A tryptophan immediately ahead of the paired active-site cysteines is the landmark of the site considered here. The target is a bacterial disulfide reductase of the TlpA family, and the binder is a nanobody. Every structure and binding outcome described is computed, and none is measured.

Target sequence: MNNRIYKSLSIALVLILTNFLNIQGVSAAQTLTEVKGKPAAVNFKLEDQEGKFIQLTDYKGKVVIVNFWATWCPPCRKEMPSMQRAWEKLQKEDIVMLAINIGEDSDAIFTFTAEYPVDFPLLMDKTSSVSREWHVRGLPSTYVIDPQGRIIYQAIGGREWDAPEILEKIRKLKK

Starting nanobody: QVQLQESGGGLVQPGGSLRLSCAASGTTISPLIMGWYRQAPGKERELVASILIGGFAFYAESVEGRFTISRDNVKNTLYLQMNSLKPEDTAMYYCRDFDTNSWGQGTQVTVSS

Computed backbone of the complex, before any changes:
Amino acid sequence: MNNRIYKSLSIALVLILTNFLNIQGVSAAQTLTEVKGKPAAVNFKLEDQEGKFIQLTDYKGKVVIVNFWATWCPPCRKEMPSMQRAWEKLQKEDIVMLAINIGEDSDAIFTFTAEYPVDFPLLMDKTSSVSREWHVRGLPSTYVIDPQGRIIYQAIGGREWDAPEILEKIRKLKK
Amino acid sequence: QVQLQESGGGLVQPGGSLRLSCAASGTTISPLIMGWYRQAPGKERELVASILIGGFAFYAESVEGRFTISRDNVKNTLYLQMNSLKPEDTAMYYCRDFDTNSWGQGTQVTVSS
Repeated sequence: MNNRIYKSLSIALVLILTNFLNIQGVSAAQTLTEVKGKPAAVNFKLEDQEGKFIQLTDYKGKVVIVNFWATWCPPCRKEMPSMQRAWEKLQKEDIVMLAINIGEDSDAIFTFTAEYPVDFPLLMDKTSSVSREWHVRGLPSTYVIDPQGRIIYQAIGGREWDAPEILEKIRKLKK
Repeated sequence: QVQLQESGGGLVQPGGSLRLSCAASGTTISPLIMGWYRQAPGKERELVASILIGGFAFYAESVEGRFTISRDNVKNTLYLQMNSLKPEDTAMYYCRDFDTNSWGQGTQVTVSS
């Protein structure tokens, strides 16, 4: 009689362990989406808030993070502190971060930075022409570009950009 | 030259509904972002809602859950469904095309008993 009870408990324990392992199979790989075809990123030439022109093609040979955002976009605002923390790590590794504001002027962006201080370049796409050419369909939209100028990853919606899983994926593109 | 024409404003009682429309002409290109702004007496113009060409929409906190922005990219028309209207929603409502920084003439919404 006791051997049947132990046999049943042992089977139930194995089933619990296998289900637990299956549940833990869900990974952070869903934080960035691989872009199929790895298309070439379209160049842009945009001003930062100091009137300096910045072009994407000036960063050939480097990993570039290109973010599209607006001050009135709540998930854009929510992710900005993590973007700053990621920037503080990644700039030391010769990785570039550029944030392209859609359709706003320097006064709106200046007001935003008083609340959300960031040190990476904020570029102004005042007519939305670059954002349209990049097929931005949601906000925030972020693209990770390899040293050959190809779009490798994208993220639609906010992220914790200094998460180790995200930083690892970005760093691997340096090669 | 893009031209925007709003319609659908009017006088309504608190708790009522209105639907605003904004027809764009002078272009066949759908803007990346369109939006509704409003300006109440004695206040600055404020963004009420915005929508990207892909359908992503954002709302001011004061109208979230009550207003719905939508767009028809084929007709190049922007809509604002306004439900559960409050006296505080009384304002001139403006349509904006963000690509060209074009504005309509506005349509008045008045919510009063």

Residues are numbered sequentially along each chain, not by an antibody scheme. The target's Trp72 is surrounded by the binder's Ile33, Leu47, Ser50, Phe58 and Phe98. Nearby on the target lie a helical stretch bearing Ser131 and Arg132 and a loop running from Val136 to Leu139. Each design is made from, and compared with, the best design so far.

The first design, I29L, alters a CDR1 isoleucine that only grazes the target's Arg132. No net effect on binding is predicted. Leucine grazes the same arginine, so the two isomers seem interchangeable here, and the starting design stands.

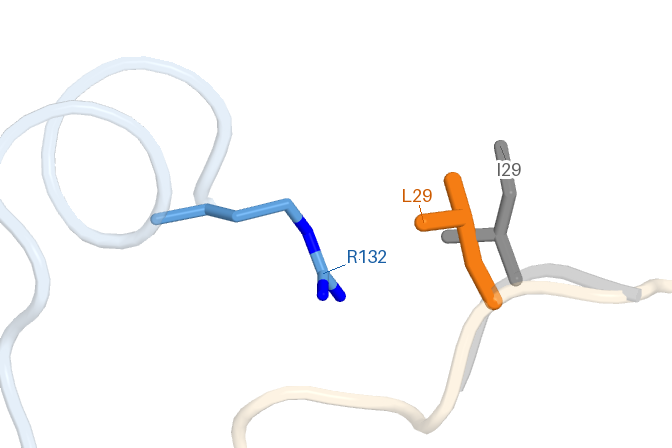
I29L beside the target's Arg132, with the old side chain in gray, the new one in orange and target residues in blue. These views use one predicted model apiece and draw its polar contacts as dashes; some don't hold up in repeat predictions, and the text doesn't count them.

F56Q replaces a CDR2 phenylalanine resting on the target's Gly138 and Ile156. With this swap, the complex is predicted to form far more readily. Glutamine stays against Gly138, leaves Ile156 and hydrogen-bonds to the backbone of Leu139, while the binder's Asp99 gains a hydrogen bond to the target's Ser128. An exposed stretch of backbone probably suits a polar partner better than a phenyl ring. F56Q is carried forward.

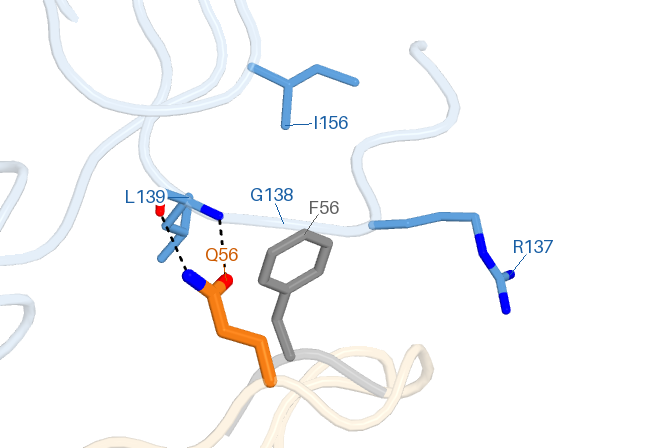
F56Q with the target's Arg137, Gly138, Leu139 and Ile156.

D99Y removes the CDR3 aspartate that makes that bond to Ser128 and a salt bridge with the target's Arg132. Should it be adopted, the target is expected to be held far more weakly. Tyrosine lies against Arg132 but keeps neither polar interaction, and the binder's Phe98 loses touch with Trp72. Packing is apparently a poor substitute for charge pairing, and the aspartate stays.

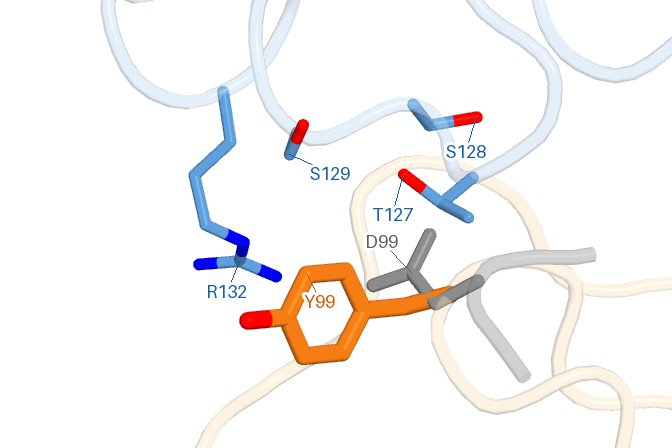
D99Y with the target's Thr127, Ser128, Ser129 and Arg132.

L32F enlarges a CDR1 leucine lying on the target's Ile102, Ser128 and Ser131. What follows for predicted binding is a clear enhancement. Phenylalanine keeps these neighbours and also reaches Arg132 and Val136, suggesting that the broad ring covers a surface that leucine only partly fills. L32F joins F56Q in the best design so far.

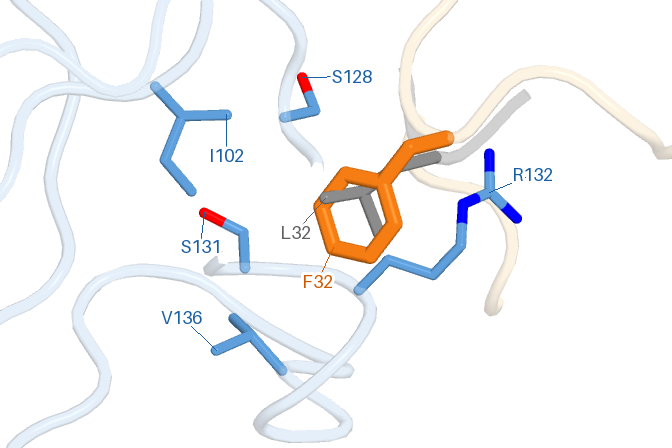
L32F with the target's Ile102, Ser128, Ser131, Arg132 and Val136.

S50I/L52Y/F98Q changes the binder's Ser50 and Phe98, both against the target's Trp72, and Leu52, which sits on Gly138 and Leu139. The complex is predicted to form far less readily. Ile50 still meets Trp72 and Tyr52 spreads over both the tryptophan and the loop, but Gln98 turns to the target's Gly103. Crowding or the lost aromatic contact could be responsible; the swaps cannot be separated, and none is kept.

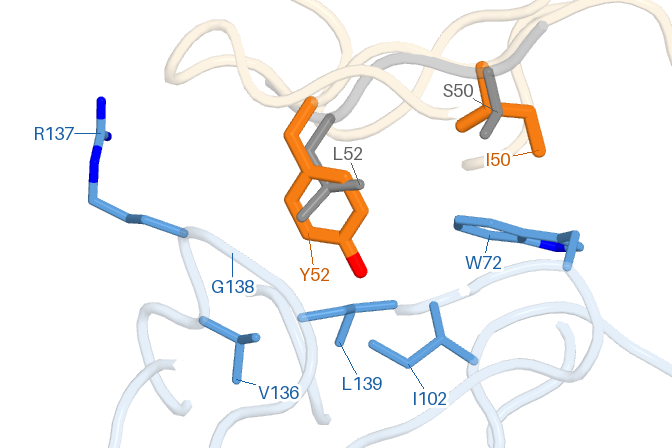
S50I/L52Y with the target's Trp72, Ile102 and the loop from Val136 to Leu139.

I29Y/F98V/D99V alters the binder's peripheral Ile29, its Phe98 on the target's Trp72, and Asp99, the partner of Arg132. The modelled hold on the target is far weaker. Tyr29 finds no stable contact, Val98 merely brushes the target's Gly103, and Val99 skims Lys126 to Ser128. CDR3 thus gives up both its ring and its charge, a plausible reason for the decline, and the design is set aside.

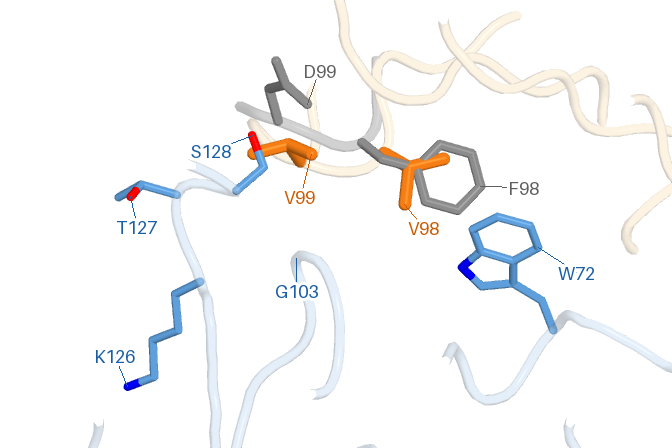
F98V/D99V, with the old binder laid onto the new pose, near the target's Trp72, Gly103 and Lys126 to Ser128.

F58M replaces a CDR2 ring that spans the target's Trp72, Cys73, Pro74, Pro75 and Leu139. The predicted consequence is a large impairment of binding. Methionine keeps the other contacts but loses both prolines. Proline rings pack well against aromatic faces, which may be why a flexible hydrophobic chain falls short. Phe58 is retained.

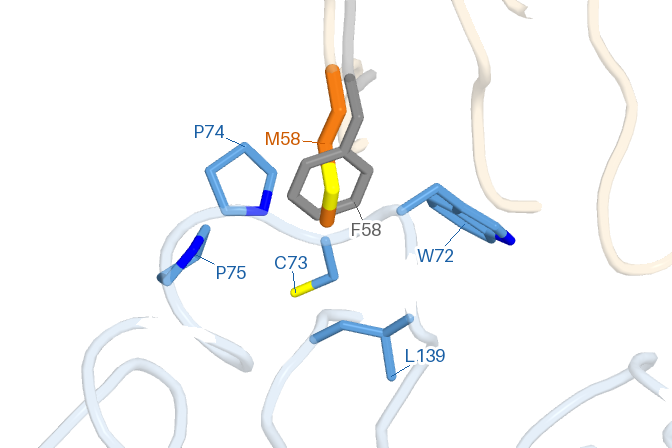
F58M with the target's Trp72, Cys73, Pro74, Pro75 and Leu139.

I29N/I33K/L52V changes the binder's Ile29 near the target's Arg132, Ile33 on Trp72 and Ile102, and Leu52 on Gly138 and Leu139. If the binder undergoes these swaps, its complex is expected to form far less readily. Asn29 has no lasting contact, and Lys33 and Val52 touch only Trp72. The binder gains contacts with the target's Arg137 but slips from Ser128 and Ser131. A charge in a hydrophobic patch and a shortened side chain are both possible causes, and the design is dropped.

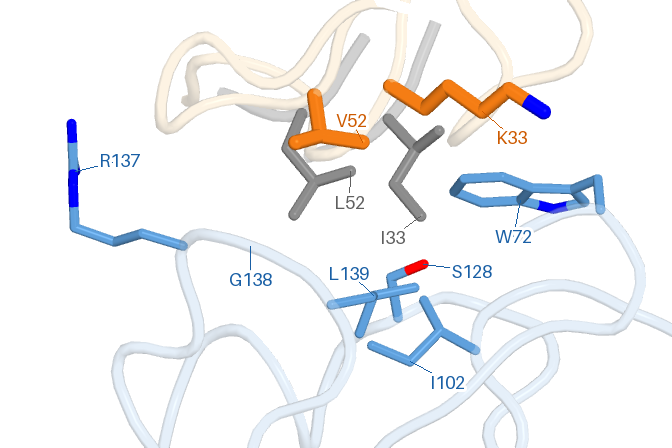
I33K/L52V with the target's Trp72, Ile102, Ser128 and Arg137 to Leu139.

L52M/F58Y/D99N makes conservative swaps at the binder's Leu52 on the target loop, Phe58 on the prolines and Asp99 opposite Arg132. The target is predicted to be held far more weakly. Met52 covers more of the loop, and Tyr58 keeps the ring's contacts while hydrogen-bonding to the Leu139 backbone. However, the binder's Gln56 loses its own bond to that backbone, and neutral Asn99 cannot form the salt bridge. These losses may outweigh the gains, and no swap is kept.

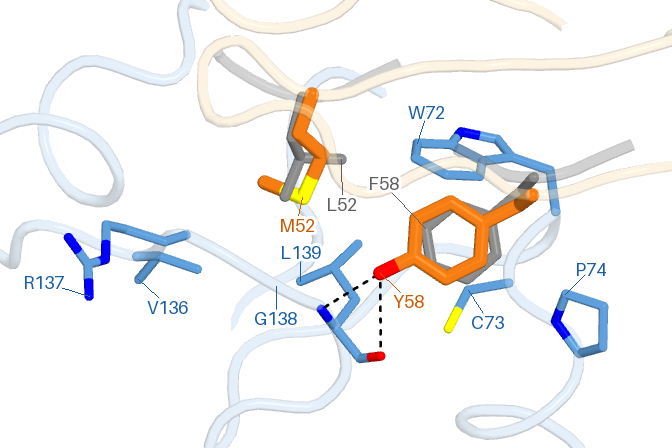
L52M/F58Y with the target's Trp72, Cys73, Pro74 and Val136 to Leu139.

L52P alters only the leucine on the target's Gly138 and Leu139. A large impairment of binding is predicted. The models give no dependable placement for this design, so its contacts cannot explain the result. Proline restricts the backbone and lacks an amide hydrogen, and may distort CDR2. Leu52 stays.

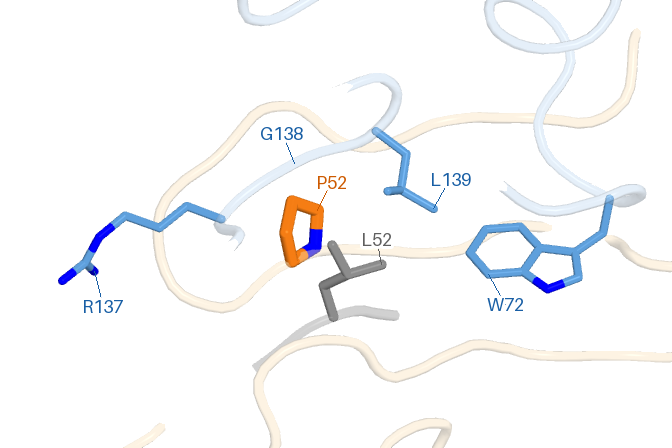
L52P with the target's Trp72, Arg137, Gly138 and Leu139.

F58N puts a small polar residue in place of the ring spanning the target's Trp72 to Pro75 and Leu139. The complex is expected to form far less readily. Asparagine reaches only Trp72 and Pro74. As with methionine, incomplete coverage of this patch is the likely cost, and the swap is discarded.

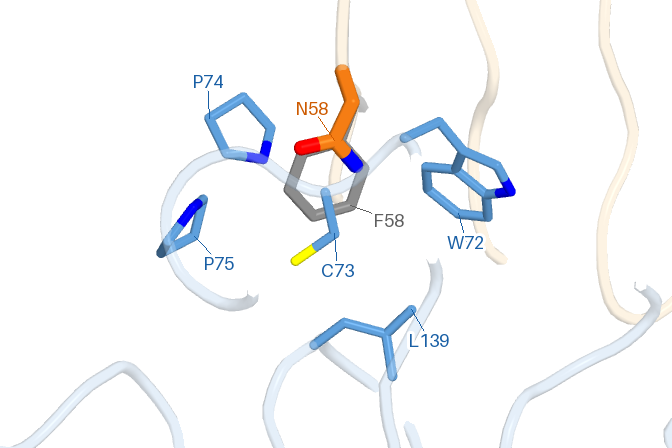
F58N with the target's Trp72, Cys73, Pro74, Pro75 and Leu139.

S30T/F32L/Q56H alters the binder's Ser30, whose backbone hydrogen-bonds to the target's Arg132, along with Phe32 on the neighbouring surface and Gln56 at Gly138 and Leu139. Should these swaps be adopted, the predicted hold is far weaker. Thr30 and His56 preserve the hydrogen bonds, but Leu32 touches only Ser128 and Ser131. The smaller footprint fits the earlier advantage of phenylalanine, although histidine may also contribute. The best design so far is unchanged.

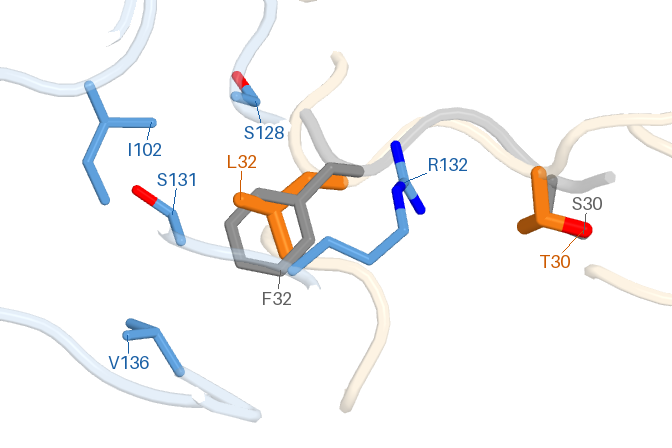
S30T/F32L with the target's Ile102, Ser128, Ser131, Arg132 and Val136.

I33A trims the CDR1 isoleucine that bridges the target's Trp72 and Ile102. What follows in the prediction is a large impairment. Alanine still meets Trp72 but not Ile102, and the binder's Phe58 loses the target's Leu139. Lysine also lost Ile102, so hydrophobic bulk linking the two target residues seems important. Ile33 is retained.

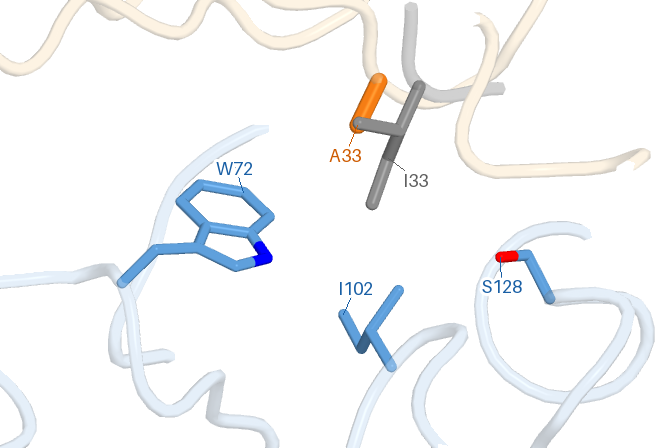
I33A with the target's Trp72, Ile102 and Ser128.

I29R introduces a positive charge where isoleucine grazes the target's Arg132. The complex is predicted to form about as readily as before. The new arginine lies against Arg132 despite their like charges. Perhaps packing offsets the repulsion, or water screens it at this edge of the interface. The swap is not carried forward.

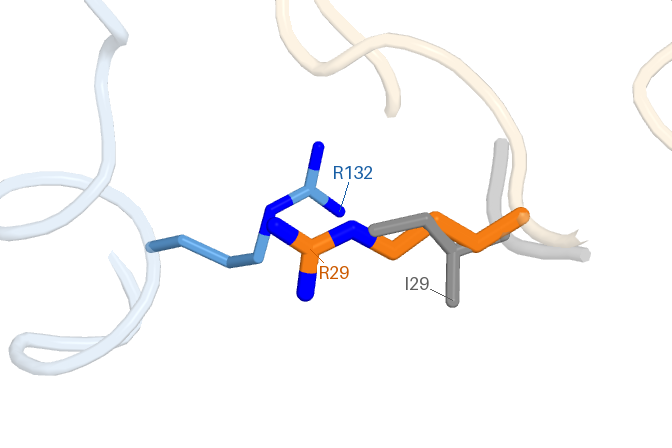
I29R beside the target's Arg132.

S30T, on its own, adds a methyl group to the serine whose backbone binds the target's Arg132. The target is expected to be held about equally tightly. Threonine makes the same bond, which does not involve the side chain and is presumably indifferent to so small a change. Ser30 remains in the best design so far.

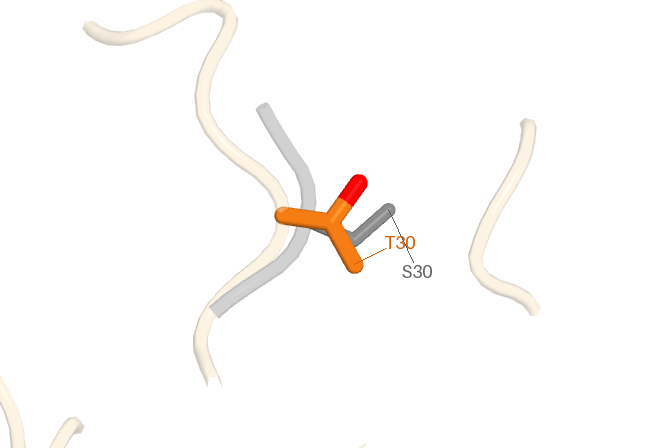
S30T, with no target residue close enough to be drawn.

P31Q/S50V/G54A changes the binder's Pro31 and Gly54, which lightly touch the target's Arg132 and Arg137 respectively, and Ser50 against Trp72. The computed result is a large impairment of binding. Gln31 makes no steady contact, while Val50 and Ala54 keep their predecessors' neighbours. CDR1 loses its backbone bond to Arg132, and its Phe32 and Ile33 leave Ile102 and Trp72 respectively. Removing the proline may loosen CDR1, or valine may crowd the tryptophan. The design is set aside.

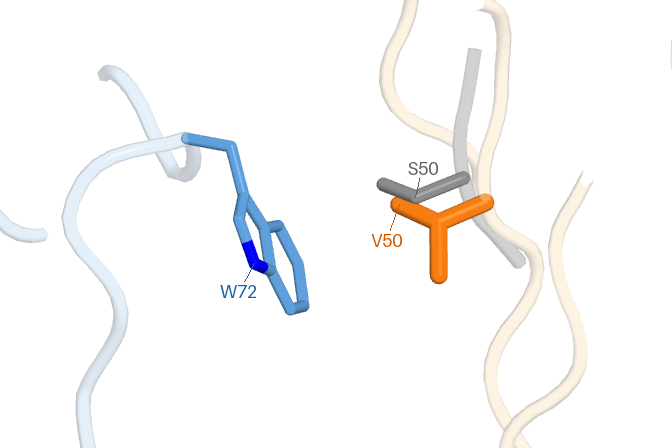
P31Q/S50V/G54A, showing S50V beside the target's Trp72.

S30T/G54A/T100R alters the binder's Ser30 at the target's Arg132, Gly54 at the edge of Arg137, and Thr100 in CDR3, which has no stable target contact. The complex is predicted to form clearly more readily. Thr30 keeps the backbone bond, Ala54 now rests against Arg137, and Arg100 has no stable contact either. Since S30T alone was neutral, the added packing is a possible explanation, but G54A also appeared in a weaker design and an indirect effect of T100R cannot be excluded. All three swaps are kept.

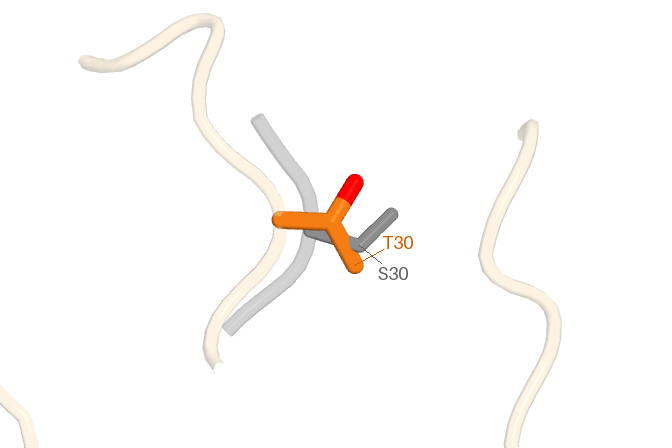
S30T/G54A/T100R, showing S30T, with no target residue close enough to be drawn.

The best design overall is therefore S30T/L32F/G54A/F56Q/T100R. It is predicted to bind far better than the starting nanobody, and its interface is modelled with confidence.

Final nanobody: QVQLQESGGGLVQPGGSLRLSCAASGTTITPFIMGWYRQAPGKERELVASILIAGQAFYAESVEGRFTISRDNVKNTLYLQMNSLKPEDTAMYYCRDFDRNSWGQGTQVTVSS

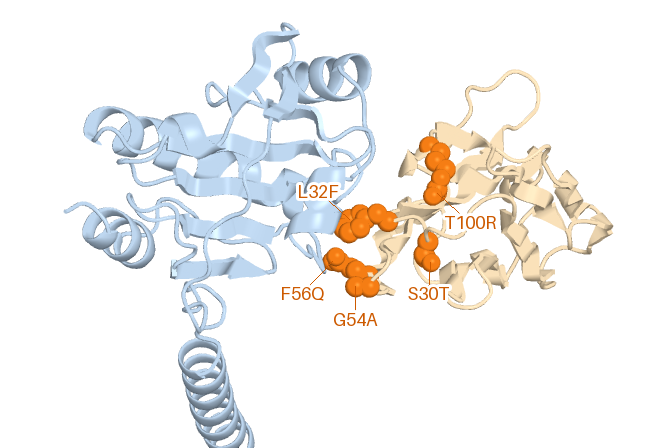
The whole final complex, with the target in pale blue, the binder in pale orange and the side chains that differ from the start as orange spheres.

The predictions favor a binder that encloses the target's Trp72 in largely hydrophobic side chains and makes specific polar contacts around it. Binder position 58 calls for phenylalanine across the target's Pro74 and Pro75, position 33 for isoleucine between Trp72 and Ile102, and position 32 for a broad ring reaching Arg132 and Val136. Glutamine at 56 suits the backbone of the target's Leu139, and aspartate at 99 supplies the counter-charge to Arg132. Leu52, Ser50 and Phe98 of the binder are best left alone, although the evidence for the latter two comes only from combined swaps. Positions 29 and 30 tolerate the single swaps tried, while Ala54 and Arg100 are supported only in combination. The predictions argue against shrinking side chains at 32, 33 or 58, placing proline at 52, or giving up the charge at 99.